User: The target is D,D-heptose 1,7-bisphosphate phosphatase: MLSSKSIIVLDRDGVINEDLWGYVTKKEEFKFIEGSLEAIRKLHENGYTIAIATNQACINKKIISENELKEVHDYMNSVIESNGGYISYIAFCPHMPEENCLCRKPAYGLLEEIEKNLNTSLKQKYFIGDKESDIQCALNYDCVPILVKTGYGNETLLSPSCPSENRCFDNLLAAVEYIFEVD
The starting minibinder is: GINASELSEREFYRLYREVAEEFRRLLEELRGRLSFEEIFRRAARRVYRRKGLAPFTEEDFKRFVSFQDFRFL

This is the structural model for those sequences.
């Protein structure tokens, strides 16, 4: 595998796929947000390694199994790859908030998992999300948060921890185009 | 009618999805006139009637809220 230019972390729900105000429980519910496939393709074509960090409390709530989540992710990956993109690693947290784990965002255990599995550092790398927990996770780990207005992004803009205006974008594609402009 | 409390967690989550879909439809009409909570409760009552369930309860509401990562309610 060729050396990547850099690494970027993406949230899944509200960034790559439509947020359902709940959980994606089967592949038929997984709908790509306009621009996300193109954004992922452009990142991959430009040598970026792409990892996903996603909270999936549906697992421990017994709404879906890990195998059912894998089926959703296999579908997501197949569509991404058909469109010329590639996801190098998916880190998910199965925990409910009350379990007080180290991985559920805004904690950063998923980022540590990504670093270990890809043998790289996420410090000062972009983390693109739509929720306050994504922004806080990035800040807690010395990543550079980028906010997209898809999913819950417009609600997150009202948060005191919201990134400055010049790191808030309409969707993943706009965020990626910014990244290419600023290097 | 069947009580929602008799549903498995997976079945109850599917019921929540139906309520959430109805909520999104009502939100287009009622935002700015009613609170998100009242709009959600109205959506739930409509879905419950449509499915022939026993009346929507406060316990059902608390259980629905547990499926959200957000503070929309």
């Amino acid at each position: 595998m060729l050396s990547s230019k850099s690494i970027i972390v993406l949230d899944r729900d509200g960034v790559i796929n439509e947020d359902l105000w709940g959980y994606v429980t089967k592949k038929e519910e997984f709908k790509f947000i306009e621009g996300s496939l193109e954004a992922i393709r452009k990142l991959h074509e430009n040598g970026y390694t792409i990892a996903i960090a996603t909270n999936q409390a549906c697992i421990n709530k017994k709404i879906i199994s890990e195998n059912e989540l894998k089926e959703v992710h296999d579908y997501m990956n197949s569509v991404i790859e058909s469109n010329g993109g590639y996801i190098s690693y998916i880190a998910f947290c199965p925990h409910m908030p009350e379990e007080n784990c180290l991985c559920r965002k805004p904690a950063y255990g998923l980022l540590e998992e990504i670093e270990k599995n890809l043998n790289t550092s996420l410090k000062q790398k972009y983390f693109i999300g739509d929720k306050e927990s994504d922004i806080q996770c990035a800040l807690n780990y010395d990543c550079v948060p980028i906010l997209v207005k898809t999913g819950y992004g417009n609600e997150t803009l009202l948060s005191p921890s919201c990134p400055s205006e010049n790191r808030c974008f309409d969707n993943l594609l706009a965020a990626v185009e910014y990244i290419f402009e600023v290097d | 009618g069947i009580n929602a409390s008799e549903l498995s967690e997976r079945e109850f989550y599917r019921l929540y999805r139906e309520v959430a879909e109805e909520f999104r439809r009502l939100l287009e009409e009622l935002r700015g006139r009613l609170s998100f909570e009242e709009i959600f409760r109205r959506a739930a009552r409509r879905v419950y009637r449509r499915k022939g369930l026993a009346p929507f309860t406060e316990e059902d509401f608390k259980r629905f809220v547990s499926f959200q990562d957000f503070r929309f309610l």
Where do they meet?

Expert: Mostly on the target's loops. The binder's first helix sets Y16, F23 and R24 against target W21, Y13 against target Y23, T25 and I63, and R10 by target I63 and E68. Its third helix and tail reach target W21, Y23, K61, I63, R104 and Y152. All structures and binding outcomes here are computed predictions, unsupported by experiment.

User: What does D69->E do in the binder's tail?

Expert: It is predicted to boost binding, and this design becomes the current lead. D69 forms a salt bridge with target R104, whereas E69 lies against target K131. Glutamate keeps the charge and adds a methylene, so the extra reach may place the acid better in this basic patch.

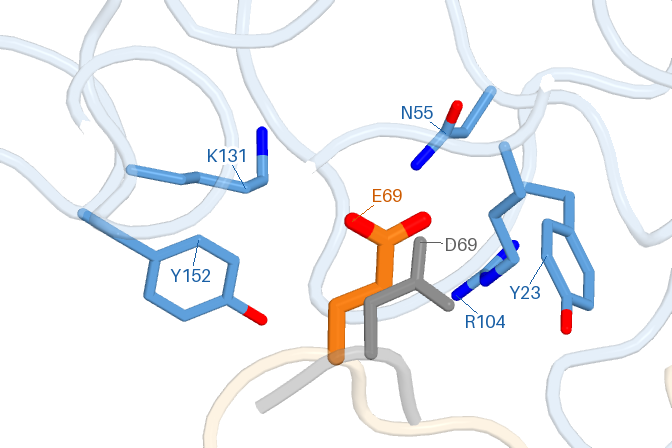
D69->E, old side chain in gray and new in orange, with target Y23, N55, R104, K131 and Y152 in blue. Each close-up shows one of several predicted models, with close polar atoms joined by dashes; the text counts only contacts that most of the models share.

User: How does R17->M in the first helix fare?

Expert: Predicted affinity falls, so R17 stays. Arginine touches target L20 and donates a hydrogen bond to its backbone. Methionine keeps the contact but cannot donate that bond, which probably accounts for the loss.

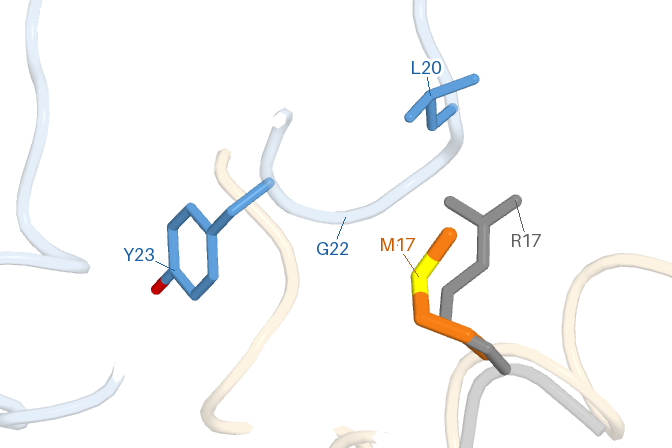
R17->M beside target L20, G22 and Y23.

User: What about F67->W in the third helix?

Expert: The modelled interface deteriorates sharply, and the swap is dropped. F67 nestles against target Y23, K61 and I63, while the tryptophan design has no reliable placement. The larger indole may not fit among those residues.

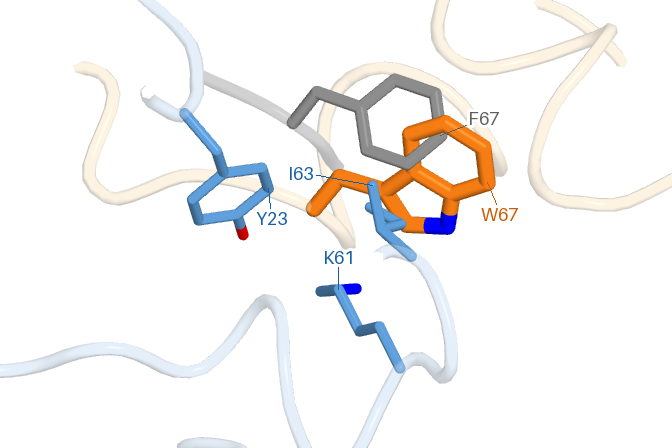
F67->W with target Y23, K61 and I63.

User: And F72->M, near the end of the tail?

Expert: Predicted affinity is essentially unchanged, so the current lead keeps F72. Either side chain rests against target W21 and Y152, suggesting that a flexible hydrophobic group can stand in for the ring.

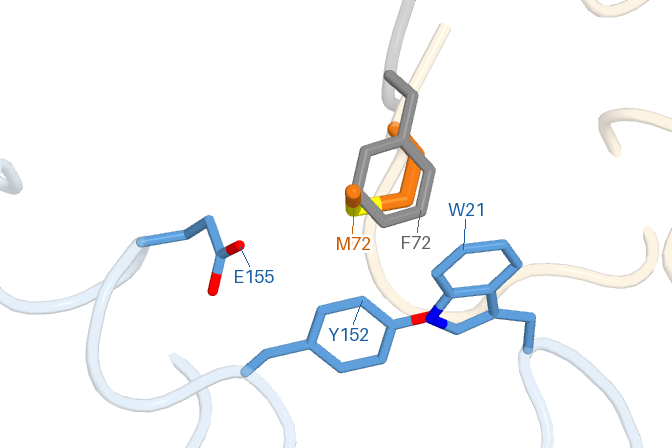
F72->M near target W21, Y152 and E155.

User: What happens with F70->Y in the same tail?

Expert: The modelled interface holds about level, and F70 stays. Phenylalanine contacts target Y152 and E155. Tyrosine keeps Y152 but trades E155 for target K131, while binder E69 loses its own contact with K131. The gains and losses appear to cancel.

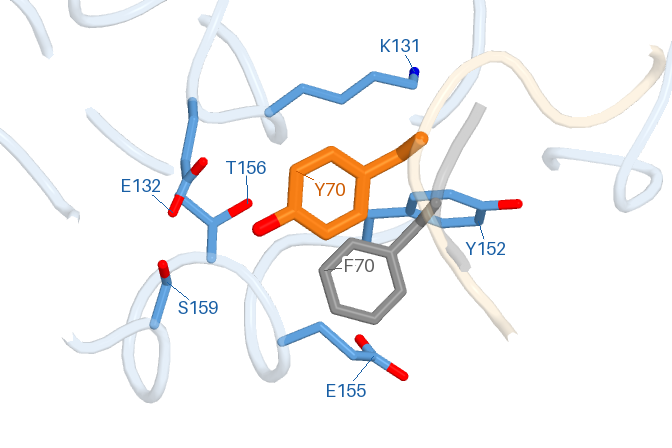
F70->Y among target K131, E132, Y152 and E155.

User: How does F67->Y compare with the current lead?

Expert: It is predicted to stabilize the complex and is carried forward. Tyrosine meets target Y23, K61 and I63 just as phenylalanine does, and binder E9 gains a contact with target K62. The hydroxyl may suit the partly polar surroundings, though no new hydrogen bond appears to explain the gain.

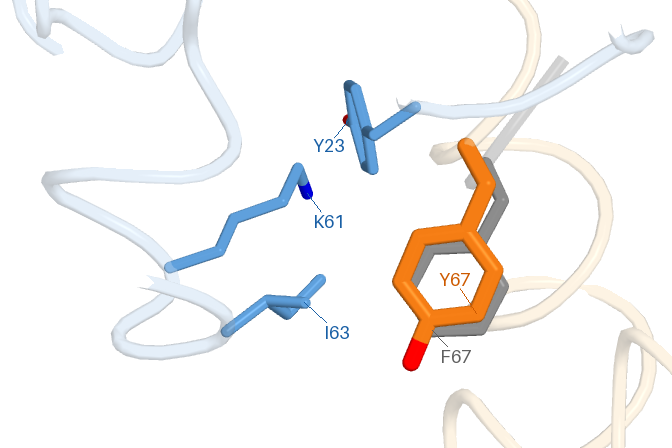
F67->Y alongside target Y23, K61 and I63.

User: What comes of A20->M in the binder's first helix?

Expert: Predicted affinity rises, making this design the current lead. Alanine has no consistent contact with the target, but methionine reaches target W21, and binder F36 and Q68 now touch that tryptophan too. The longer hydrophobic side chain probably helps complete a pocket around the indole.

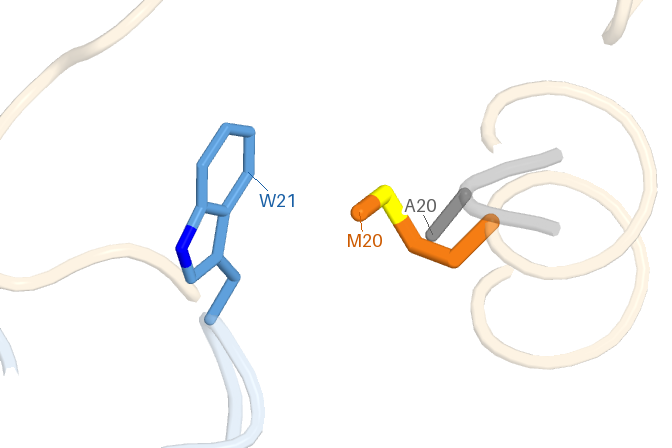
A20->M next to target W21.

User: What about Y13->H in that helix?

Expert: It is predicted to diminish binding greatly, so Y13 stays. Tyrosine lies against target Y23, T25 and I63 and hydrogen-bonds to the Y23 backbone. With histidine, the binder cannot be placed with confidence. The smaller, more polar ring probably cannot supply the same reach and packing.

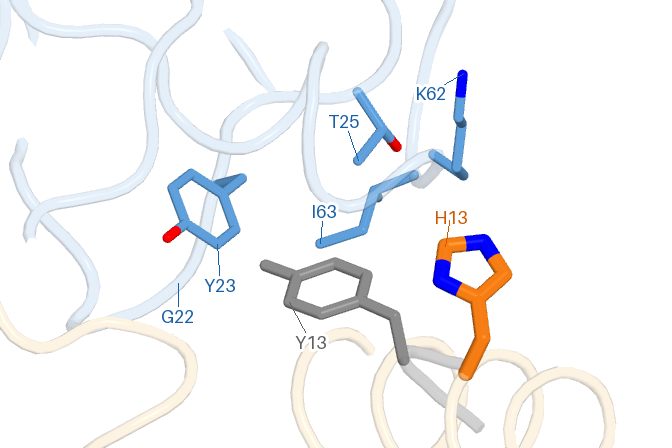
Y13->H with target G22, Y23, T25, K62 and I63.

User: And R10->M, a helical turn earlier?

Expert: Predicted affinity falls steeply, and the current lead keeps R10. Arginine forms a salt bridge with target E68 and a hydrogen bond to the backbone of target I63. Methionine merely rests against I63, and binder F36 loses contact with target W21. The charged, hydrogen-bonding tip seems to be what this spot needs.

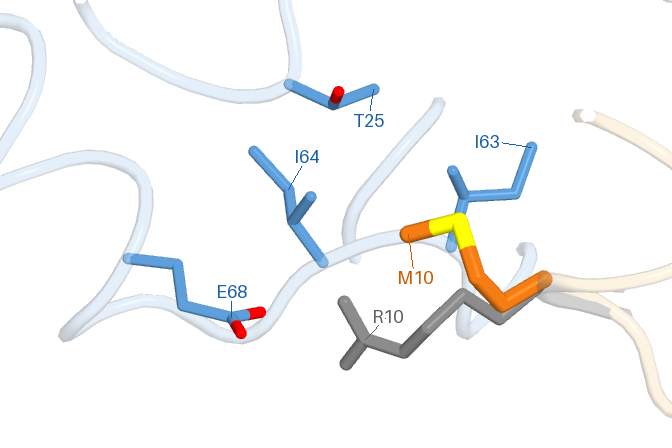
R10->M near target T25, I63, I64 and E68.

User: What does F72->M do now that the binder carries Y67 and M20?

Expert: This time the modelled interface improves, and M72 joins the current lead. Both side chains touch target W21, Y152 and E155, so the contacts alone do not explain it. With binder M20 now also against W21, a flexible chain may fit better than a rigid ring, but Y67 has arrived since the earlier comparison too, so neither can be singled out.

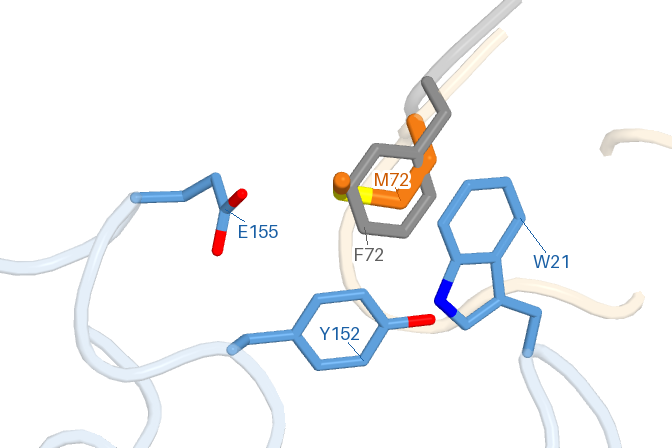
F72->M beside target W21, Y152 and E155.

User: How does S66->F in the third helix turn out?

Expert: It is predicted to destabilize the complex severely and is discarded. Serine hydrogen-bonds to target K61, whereas the phenylalanine design finds no dependable binding position. The ring removes the hydroxyl and adds considerable bulk, and either could be responsible.

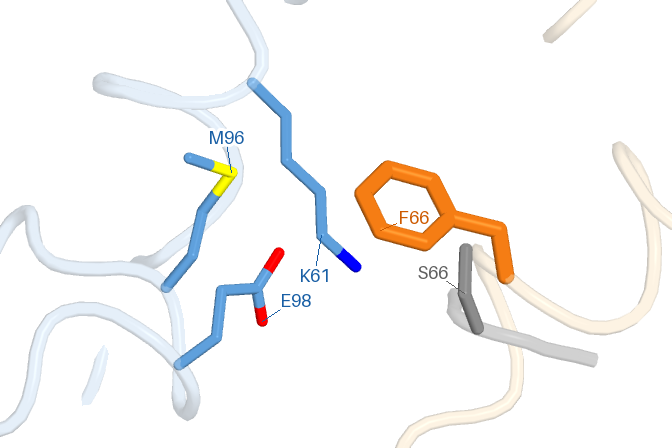
S66->F with target K61, M96 and E98.

User: What about E69->Q in the tail?

Expert: The modelled interface deteriorates badly, so E69 stays. In the current lead, glutamate hydrogen-bonds to target N55 and S133 and lies against target K131. Glutamine only grazes N55 and K131. Binder E9 also loses target K62, and binder S66 and Y67 lose their hold on target K61. Since the two side chains are nearly the same size, the negative charge probably anchors this part of the binder.

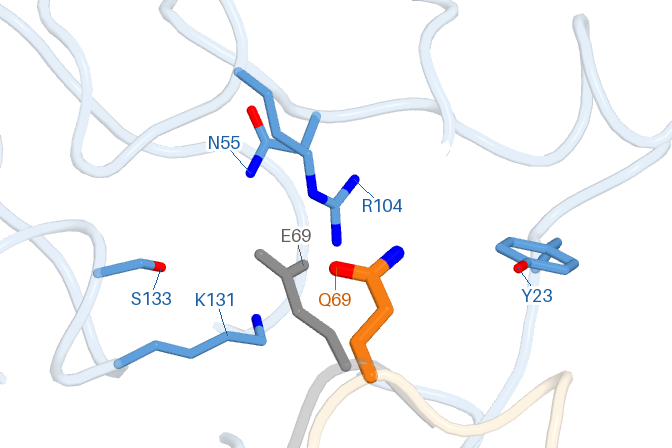
E69->Q among target Y23, N55, R104, K131 and S133.

User: What if Y67->F restores the starting residue?

Expert: Predicted affinity falls a long way, and Y67 is kept. Tyrosine sits against target Y23, K61 and I63, but the reverted design has no trustworthy placement. Earlier designs do dock with F67, so the hydroxyl seems to matter more alongside the later swaps. The contacts do not show why.

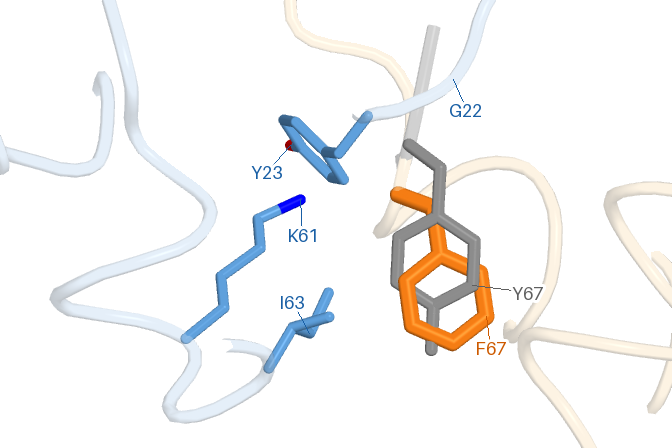
Y67->F near target G22, Y23, K61 and I63.

User: And F70->R in the tail?

Expert: That swap is predicted to diminish binding, so F70 stays. Arginine preserves the backbone hydrogen bond and packing with target Y152 but loses target E155. Binder E9 also parts from target K62, although binder E69 gains a salt bridge with target R104. Given that tyrosine is tolerated in an earlier design, an aromatic ring seems to suit this surface better.

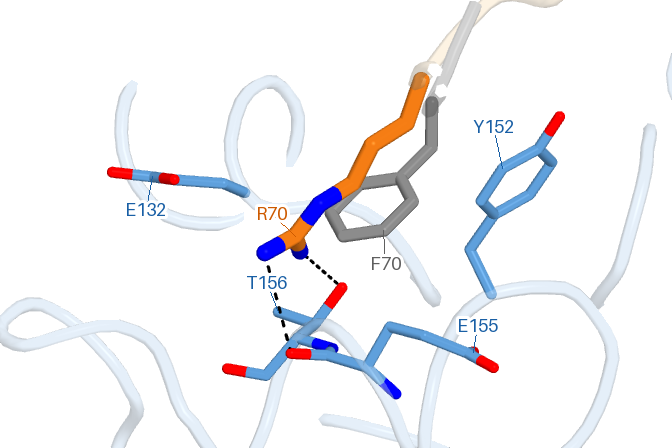
F70->R alongside target E132, Y152, E155 and T156.

User: What does Y13->D do?

Expert: It is predicted to destabilize the complex strongly, and the current lead stands. Tyrosine's fit against target Y23, T25 and I63 gives way to an uncertain placement of the binder. Aspartate is probably too short to reach the Y23 backbone, and it would bring a charge close to hydrophobic I63.

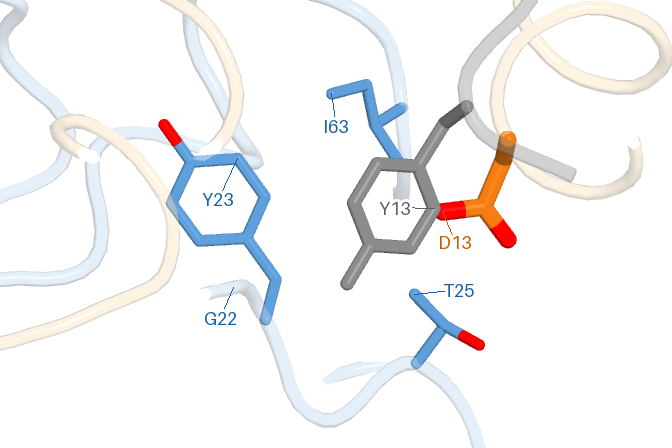
Y13->D, laid onto the earlier design's pose, with target G22, Y23, T25 and I63.

User: How about Y67->D?

Expert: The modelled interface deteriorates drastically, so Y67 stays. No convincing arrangement emerges with aspartate. Although target K61 might attract an acid, such a short side chain presumably cannot replace the ring's packing against target Y23, K61 and I63.

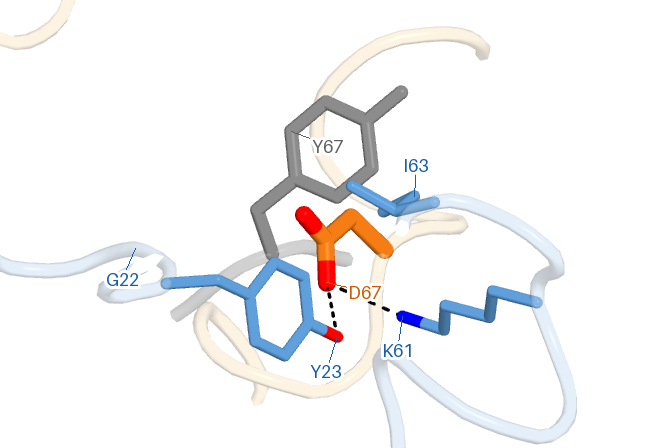
Y67->D beside target G22, Y23, K61 and I63.

User: What happens with Y13->W?

Expert: Predicted affinity falls, and the swap is left behind. Tryptophan still covers target Y23, T25 and I63 and adds target G22, but the hydrogen bond to the Y23 backbone disappears. Binder R24 gains a hydrogen bond to the backbone of target L20, while binder E9 and Y16 lose their packing against target K62 and W21, respectively. A large ring seems to preserve docking without matching tyrosine's geometry.

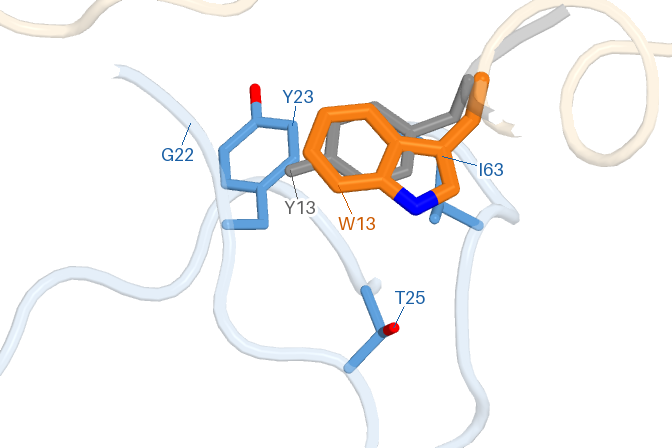
Y13->W with target G22, Y23, T25 and I63.

User: And Y13->I?

Expert: It is predicted to diminish binding severely, so Y13 stays. The isoleucine design cannot be positioned reliably. Its short, branched side chain lacks both the ring that covers target Y23, T25 and I63 and the hydroxyl for the backbone hydrogen bond, suggesting that hydrophobicity alone is insufficient.

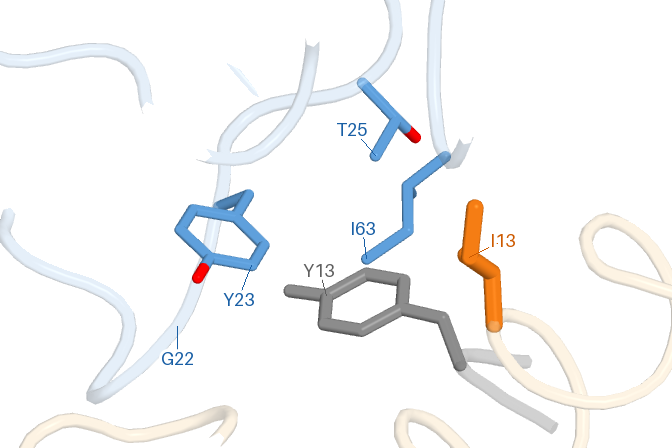
Y13->I, overlaid on the earlier design's pose, near target G22, Y23, T25 and I63.

User: Which design is best overall?

Expert: The one carrying A20->M/F67->Y/D69->E/F72->M. Its predicted affinity is far above that of the start, and its interface is modelled with confidence.
Its sequence is: GINASELSEREFYRLYREVMEEFRRLLEELRGRLSFEEIFRRAARRVYRRKGLAPFTEEDFKRFVSYQEFRML

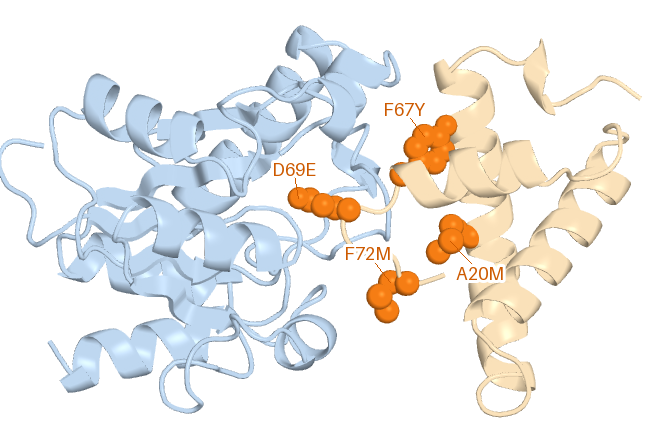
The whole final complex, with the target pale blue, the binder pale orange and the side chains that differ from the start as orange spheres.

User: What does this target want from a binder?

Expert: In the binder's first helix, the predictions favor side chains that hydrogen-bond to the backbone of the target's loops. Arginine at 10 does so at target I63 while pairing with target E68, arginine at 17 at target L20, and tyrosine at 13 at target Y23, where its ring also packs closely.

They also favor hydrophobic cover around target W21, with methionine at binder position 20 and, once M20 and Y67 are present, at 72. Toward the binder's tail, they favor a small polar serine at 66 for target K61, tyrosine at 67 against target Y23, K61 and I63, glutamate at 69 for target N55, K131 and S133, and an aromatic ring at 70 against target Y152.

In the binder, the predictions argue against methionine at 10 or 17, a bulky ring at 66, a neutral amide at 69 and arginine at 70. They also disfavor replacing the tyrosine at 13 or 67, even with another aromatic residue.